Interviewer: How can a nanobody grip a helical surface where greasy side chains sit among charged ones? That is the problem posed by this STAS domain-containing protein from Planctomycetaceae.

The target: MIDLAEGWSLTVDEGPEWLFFRLSQVSDEHELEPELAKVVWRHAEQRGRKRLVFELDHHTLLSSYLIGQLVLLHKRAEIEGGVFRLCDFAEYAHQALARMGMASRFPNYRNREDAVMGHLPQTRV

The starting nanobody: QVQLVESGGGLVQAGGSLRLSCAASGRNVILFTMGWFRQAPGKERDIVAAIFIGVGDPYYADSVKGRFTISRDNAKNTVYLQMNSLKPEDTAVYYCNALALNLDTGQIPDSWGQGTQVTVSS

Predicted complex (target, then binder):
């Protein structure tokens, strides 16, 4: 469990070359937006990792603010020679990314294994 | 989209210095990153340095660490690249890049400047 902002839960699992993050909203209070990109990248740097997989709990709404945080993480990983991938996003959350033109940048991998292996999901739309 | 205006390029002797600047402008945008890439003739565009706004230390490519410094003027959405101890291999077109949310369209495009030539003579 990583400290984030009040009302948010961020968990991390560590693999040999990858880190796996999962974000959940644990409170209905909306006044605190988490500094997600800052916290995630700091943790990755501390562990010497640049290969990251991110999951969003299916009950957490993906706000425009959070999308911006994911895009920042993706860009930073790209710049620093790493990888930032998403997996197991609810369909409506992935559609929000698609509306912002981010579908090709963020394929919705089925699970962590597929995200690590780079096995692109089959697109139905 | 964000408009990027670069300046400060030119011709300089090896061992010399140049300072590049890039001003980002645009209505209703939120900047996430700003940085510099360079492209020598016949080569791919490579990262030089980047600032991740609100997040940690800048990034530098290994080839420029200790010689180049990227900084940001928070008040003006302008980034600078101070290039010291320049070498002929630093000769390239330098491009400013920014990633920003366009609040009018809801899109998050990469924006690029037109580039500025830096030439380092031996």
């Amino acid at each position: 469990m990583i400290d984030l902002a009040e009302g948010w839960s961020l968990t991390v699992d560590e693999g040999p070359e990858w880190l796996f993050f999962r974000l959940s909203q644990v409170s209905d209070e909306h006044e605190l937006e988490p500094e997600l990109a800052k916290v995630v990248w700091r943790h990755a740097e501390q562990r010497g990792r640049k290969r990251l997989v991110f999951e969003l709990d299916h009950h957490t709404l993906l706000s425009s603010y959070l999308i911006g945080q994911l895009v920042l993480l993706h860009k930073r990983a790209e710049i620093e020679g790493g990888v930032f991938r998403l997996c197991d996003f609810a369909e409506y959350a992935h559609q929000a990314l698609a509306r912002m033109g981010m579908a090709s940048r963020f394929p919705n991998y089925r699970n962590r294994e597929d995200a690590v292996m780079g096995h692109l999901p089959q697109t139905r739309v | 989209q964000v408009q990027l205006v670069e300046s400060g390029g030119g011709l300089v002797q090896a061992g010399g210095s140049l300072r590049l600047s890039c001003a980002a402008s645009g209505r209703n945008v939120i900047l996430f990153t700003m940085g510099w890439f360079r492209q020598a003739p016949g080569k791919e565009r490579d990262i030089v340095a980047a600032i991740f706004i609100g997040v940690g230390d800048p990034y530098y490519a290994d080839s420029v660490k200790g010689r180049f410094t990227i900084s940001r003027d928070n008040a003006k959405n302008t980034v600078y690249l101070q290039m010291n101890s320049l070498k002929p291999e630093d000769t390239a077109v330098y491009y400013c890049n920014a990633l920003a949310l366009n609040l009018d369209t809801g899109q998050i495009p990469d924006s690029w400047g037109q580039g500025t030539q830096v030439t380092v003579s031996s």

Designer: It must cover the hydrophobic patches while accommodating the charges. All structures and binding effects here are computed, not measured. Residues are numbered sequentially along each chain.

Interviewer: What happens with the nanobody swaps Ile53 to Arg and Gly106 to Ile?

Designer: They are predicted to diminish binding sharply. Ile53 in CDR2 only grazes target Leu72, and Gly106 in CDR3 grazes target Met100. The variant has no reliable placement, which such light contacts don't explain.

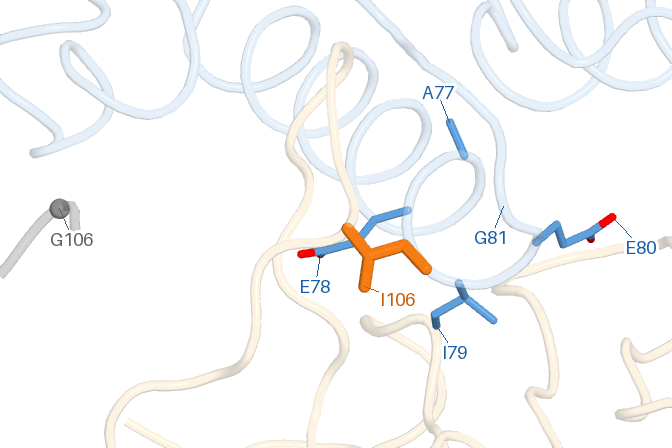
Gly106 to Ile, overlaid on the earlier pose with target Ala77 to Gly81; old side chains are gray, new ones orange and target residues blue. In every panel, a dashed line is a polar contact in that particular model; the description keeps to bonds found in a majority of the models.

Interviewer: Leu99 to Met with Gln107 to His, both in CDR3?

Designer: Predicted binding is greatly reduced. Leu99 rests against target Val71 and Lys75, while Gln107 lies on target Met100 and hydrogen-bonds to the Arg99 backbone. Histidine may not reproduce that bond, but no dependable structure emerges to check.

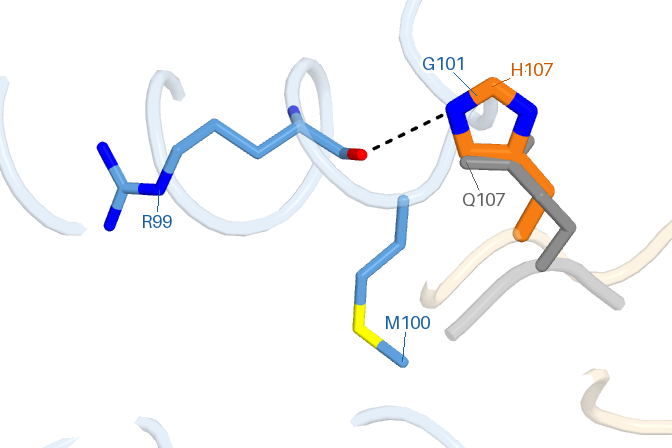
Gln107 to His, with target Arg99, Met100 and Gly101.

Interviewer: Phe52 to Tyr and Tyr59 to Met, in CDR2?

Designer: That variant is predicted to bind far more weakly. The original rings both cover target Ile79, with Phe52 also against Arg76 and Tyr59 against Glu80. The new arrangement is uncertain, and either swap could be responsible.

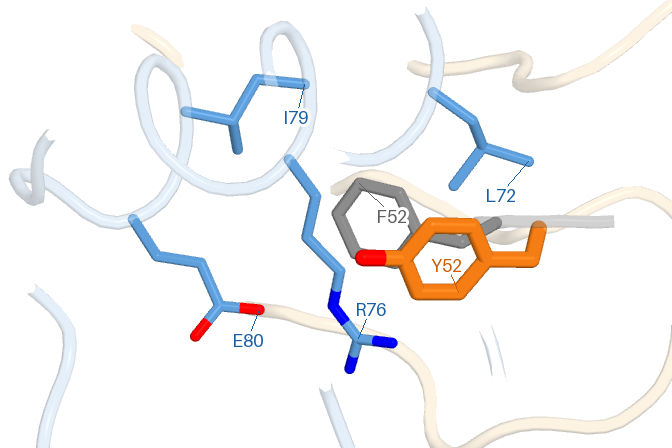
Phe52 to Tyr, overlaid near target Leu72, Arg76, Ile79 and Glu80.

Interviewer: Thr33 to Arg in CDR1, plus Leu99 to Phe?

Designer: The pair is computed to be highly unfavorable, with no convincing fit. Thr33 brushes target Lys75, which arginine might repel, and phenylalanine could crowd leucine's spot beside target Val71.

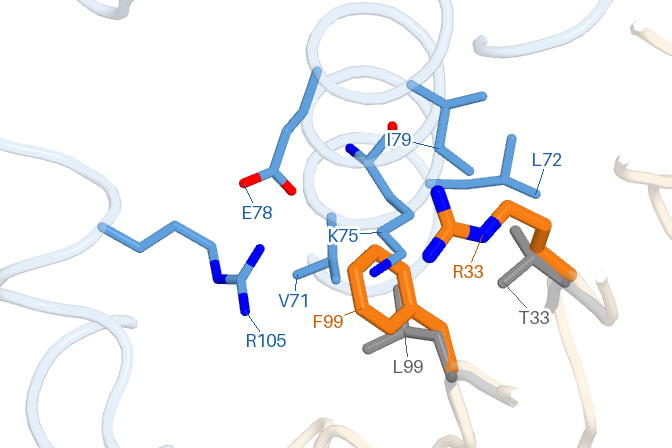
Thr33 to Arg and Leu99 to Phe, overlaid near target Val71, Leu72 and Lys75.

Interviewer: Asp57 to His and Asn97 to Asp?

Designer: They are predicted to be strongly deleterious. Asp57 in CDR2 has a backbone hydrogen bond with target Arg76, and Asn97 in CDR3 bonds to target Lys75. The variant finds no settled position; perhaps removing an acid near the arginine outweighs adding one near the lysine.

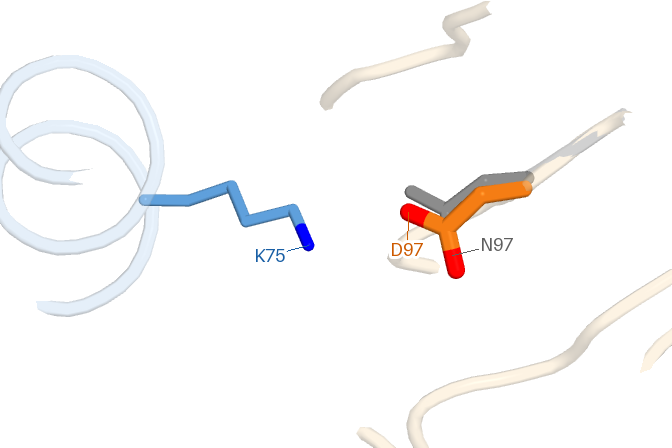
Asn97 to Asp, overlaid beside target Lys75.

Interviewer: Phe52 to Leu with Gly106 to Asp?

Designer: Predicted binding is much reduced, and the geometry is unresolved. Leucine may cover target Arg76 and Ile79 less well than a ring, or the loop may need glycine's flexibility.

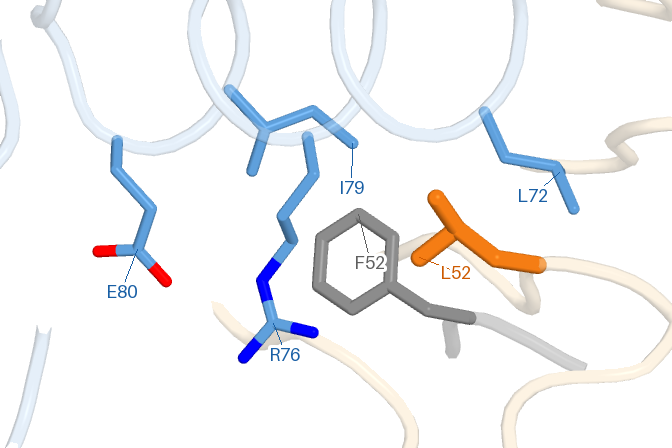
Phe52 to Leu, with target Leu72, Arg76, Ile79 and Glu80.

Interviewer: Tyr59 to Glu and Gln107 to Ser?

Designer: These are predicted to diminish binding severely, leaving no trustworthy complex. Glutamate would replace a ring with a negative charge beside target Glu80, and serine may be too short to reach the target's Arg99 backbone.

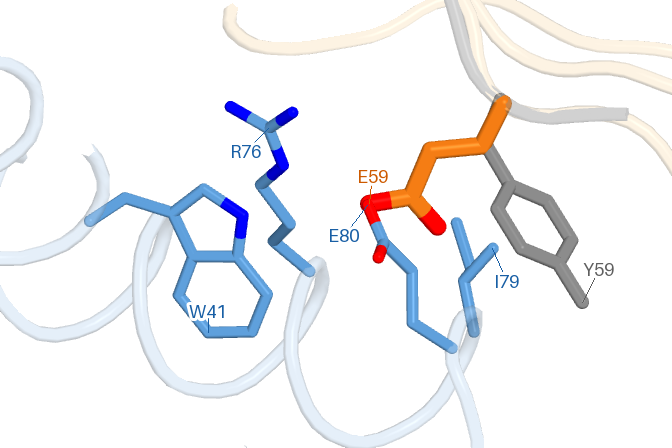
Tyr59 to Glu, overlaid near target Trp41, Arg76, Ile79 and Glu80.

Interviewer: Phe52 to Tyr with Pro58 to Thr?

Designer: This variant is predicted to bind far more tightly and becomes the current lead. The ring trades target Ile79 for Leu72, keeps Arg76 and now hydrogen-bonds to Glu80. Nanobody Asp57 exchanges its backbone bond for packing and a salt bridge with Arg76. Nanobody Leu101 gains target Met100, while Val55 loses its hold on target Leu72.

Position 58 in CDR2 makes no steady contact either way, though it may reshape the loop. Neither swap earns sole credit, but the earlier loss with Tyr52 now points toward Met59 or that combination.

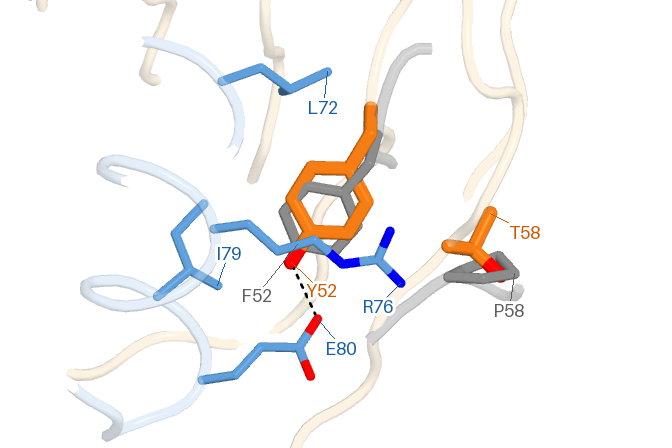
Phe52 to Tyr and Pro58 to Thr, with target Leu72, Arg76, Ile79 and Glu80.

Interviewer: From that lead, Tyr52 to Asp and Gly106 to Asn?

Designer: They are computed to be very unfavorable, with no credible placement. Aspartate removes the ring from target Leu72 and Arg76 and could repel Glu80. The replaced glycine only skims target Arg99 and Met100.

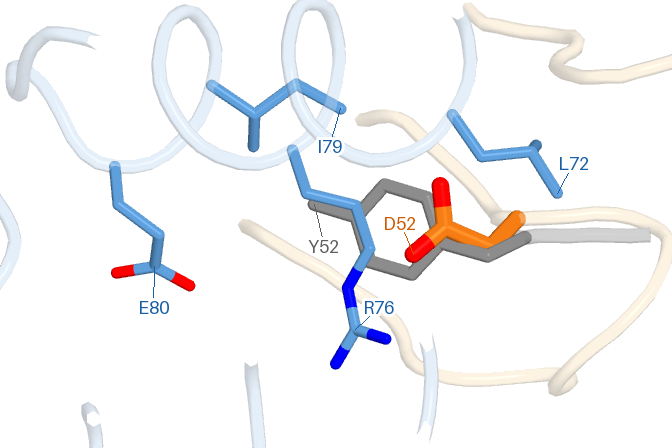
Tyr52 to Asp, with target Leu72, Arg76, Ile79 and Glu80.

Interviewer: Asn97 to Thr and Gly106 to Glu?

Designer: Predicted binding is steeply reduced, and the fit is indeterminate. In the current lead Asn97 just grazes target Lys75, so contacts explain little. Every Gly106 replacement has accompanied a loss, hinting at a backbone role, though none comes alone.

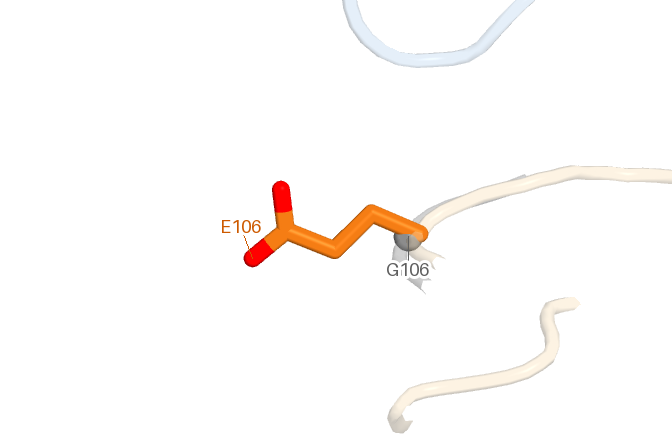
Gly106 to Glu, overlaid with no target residue near enough to draw.

Interviewer: Thr33 to Trp, and Ala50 to Met in CDR2?

Designer: The combination is predicted to be severely deleterious. These small residues now sit against target Lys75 and Ile79, respectively. Bulkier ones may not fit, though the variant's structure is too uncertain to confirm that.

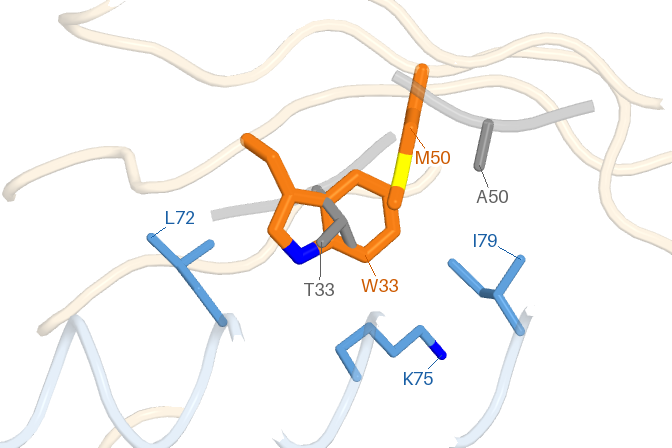
Thr33 to Trp and Ala50 to Met, with target Leu72, Lys75 and Ile79.

Interviewer: Tyr52 to Glu with Asn97 to Val?

Designer: That is predicted to bind much more weakly, without a clear arrangement. Again an acid replaces the hydrogen-bond donor facing target Glu80, while valine offers nothing polar to target Lys75.

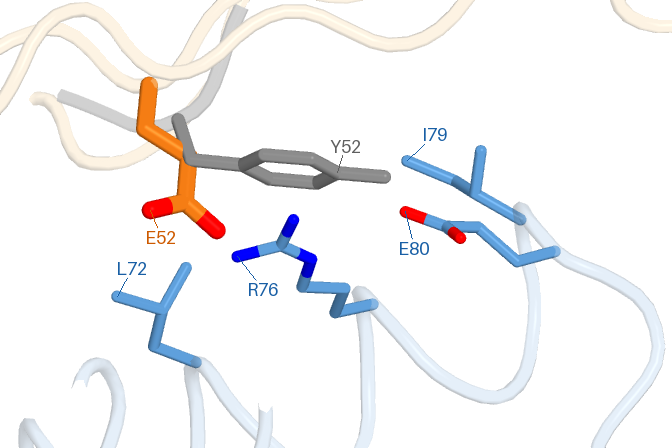
Tyr52 to Glu, overlaid near target Leu72, Arg76, Ile79 and Glu80.

Interviewer: Phe32 to Gln in CDR1, plus Tyr59 to Ala?

Designer: They are predicted to diminish binding greatly. Phe32 covers target Gly68 and Val71, and Tyr59 covers target Ile79 and Glu80. No reliable complex emerges, plausibly because so much aromatic surface disappears.

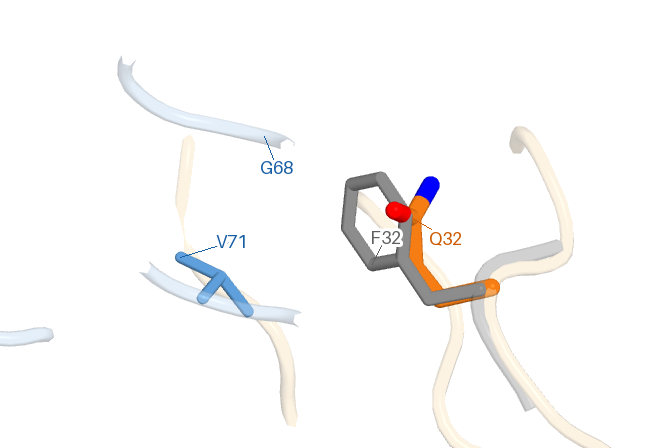
Phe32 to Gln, overlaid near target Gly68 and Val71.

Interviewer: Tyr52 to Phe and Val55 to Glu, in CDR2?

Designer: Predicted binding is heavily reduced. Glu55 forms a salt bridge with target Arg76, which valine only brushed. But Phe52 lies on Arg76 and Ile79, losing Leu72 and the Glu80 bond. Nanobody Phe32, Thr33 and Asp57 also lose packing against target Val71, Lys75 and Arg76, respectively. This suggests the hydroxyl matters, although Glu55 could share the blame.

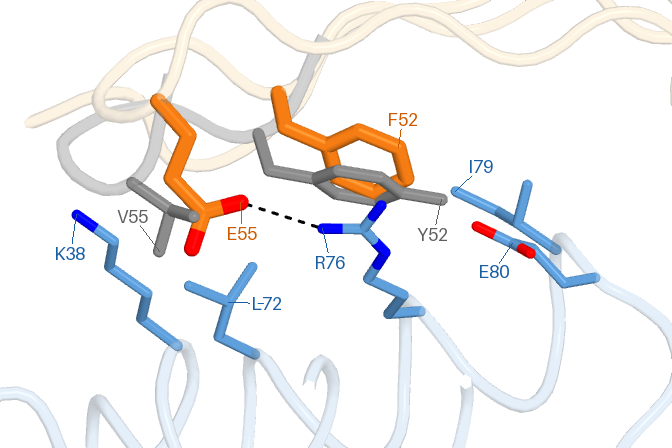
Tyr52 to Phe and Val55 to Glu, with target Lys38, Leu72, Arg76, Ile79 and Glu80.

Interviewer: Gly56 to Asp in CDR2, and Pro109 to Leu in CDR3?

Designer: The pair is predicted to be beneficial and is kept. Neither position steadily touches the target, before or after. Nanobody Tyr52 gains target Ile79 while Phe32 loses target Val71, so the effect may be indirect, through loop shape.

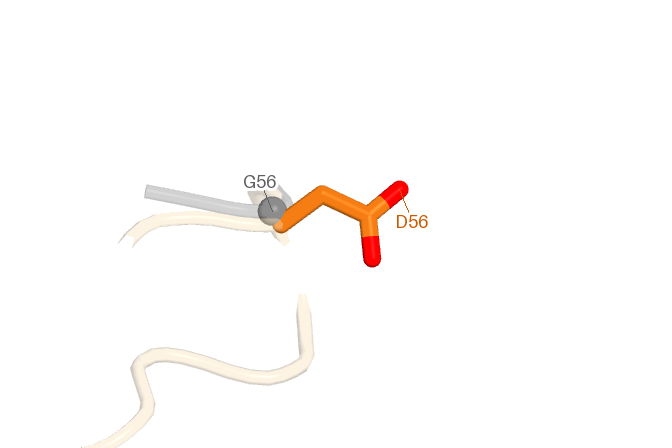
Gly56 to Asp, with no target residue near enough to draw.

Interviewer: Which design is best overall?

Designer: That one, carrying Tyr52, Asp56, Thr58 and Leu109. It is predicted to bind far more tightly than the start, with a confidently modelled interface.

Its sequence: QVQLVESGGGLVQAGGSLRLSCAASGRNVILFTMGWFRQAPGKERDIVAAIYIGVDDTYYADSVKGRFTISRDNAKNTVYLQMNSLKPEDTAVYYCNALALNLDTGQILDSWGQGTQVTVSS

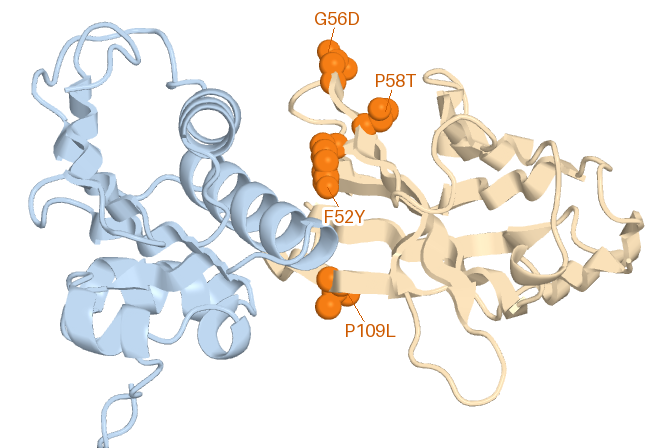
The final complex, with target pale blue, nanobody pale orange and changed side chains as orange spheres.

Interviewer: What does this target want from a binder?

Designer: The predictions favor aromatic rings at nanobody 52 and 59 around target Ile79, with Tyr52 also bonding to Glu80. Hydrophobic Phe32, Ile47, Leu99, Leu101 and Ile108 collectively cover target Gly68, Val71, Ile79 and Met100. Acids at 57 and 110 pair with the target's Arg76 and its Lys75 and Arg105, respectively, despite nearby Glu45 and Glu78. The amides of Asn97 and Gln107 bond to target Lys75 and the Arg99 backbone.

Because swaps come in pairs, the cautions are tentative: the predictions favor keeping Gly106 and avoiding bulk at 33 and 50, acids facing target Glu80, and loss of the interface rings.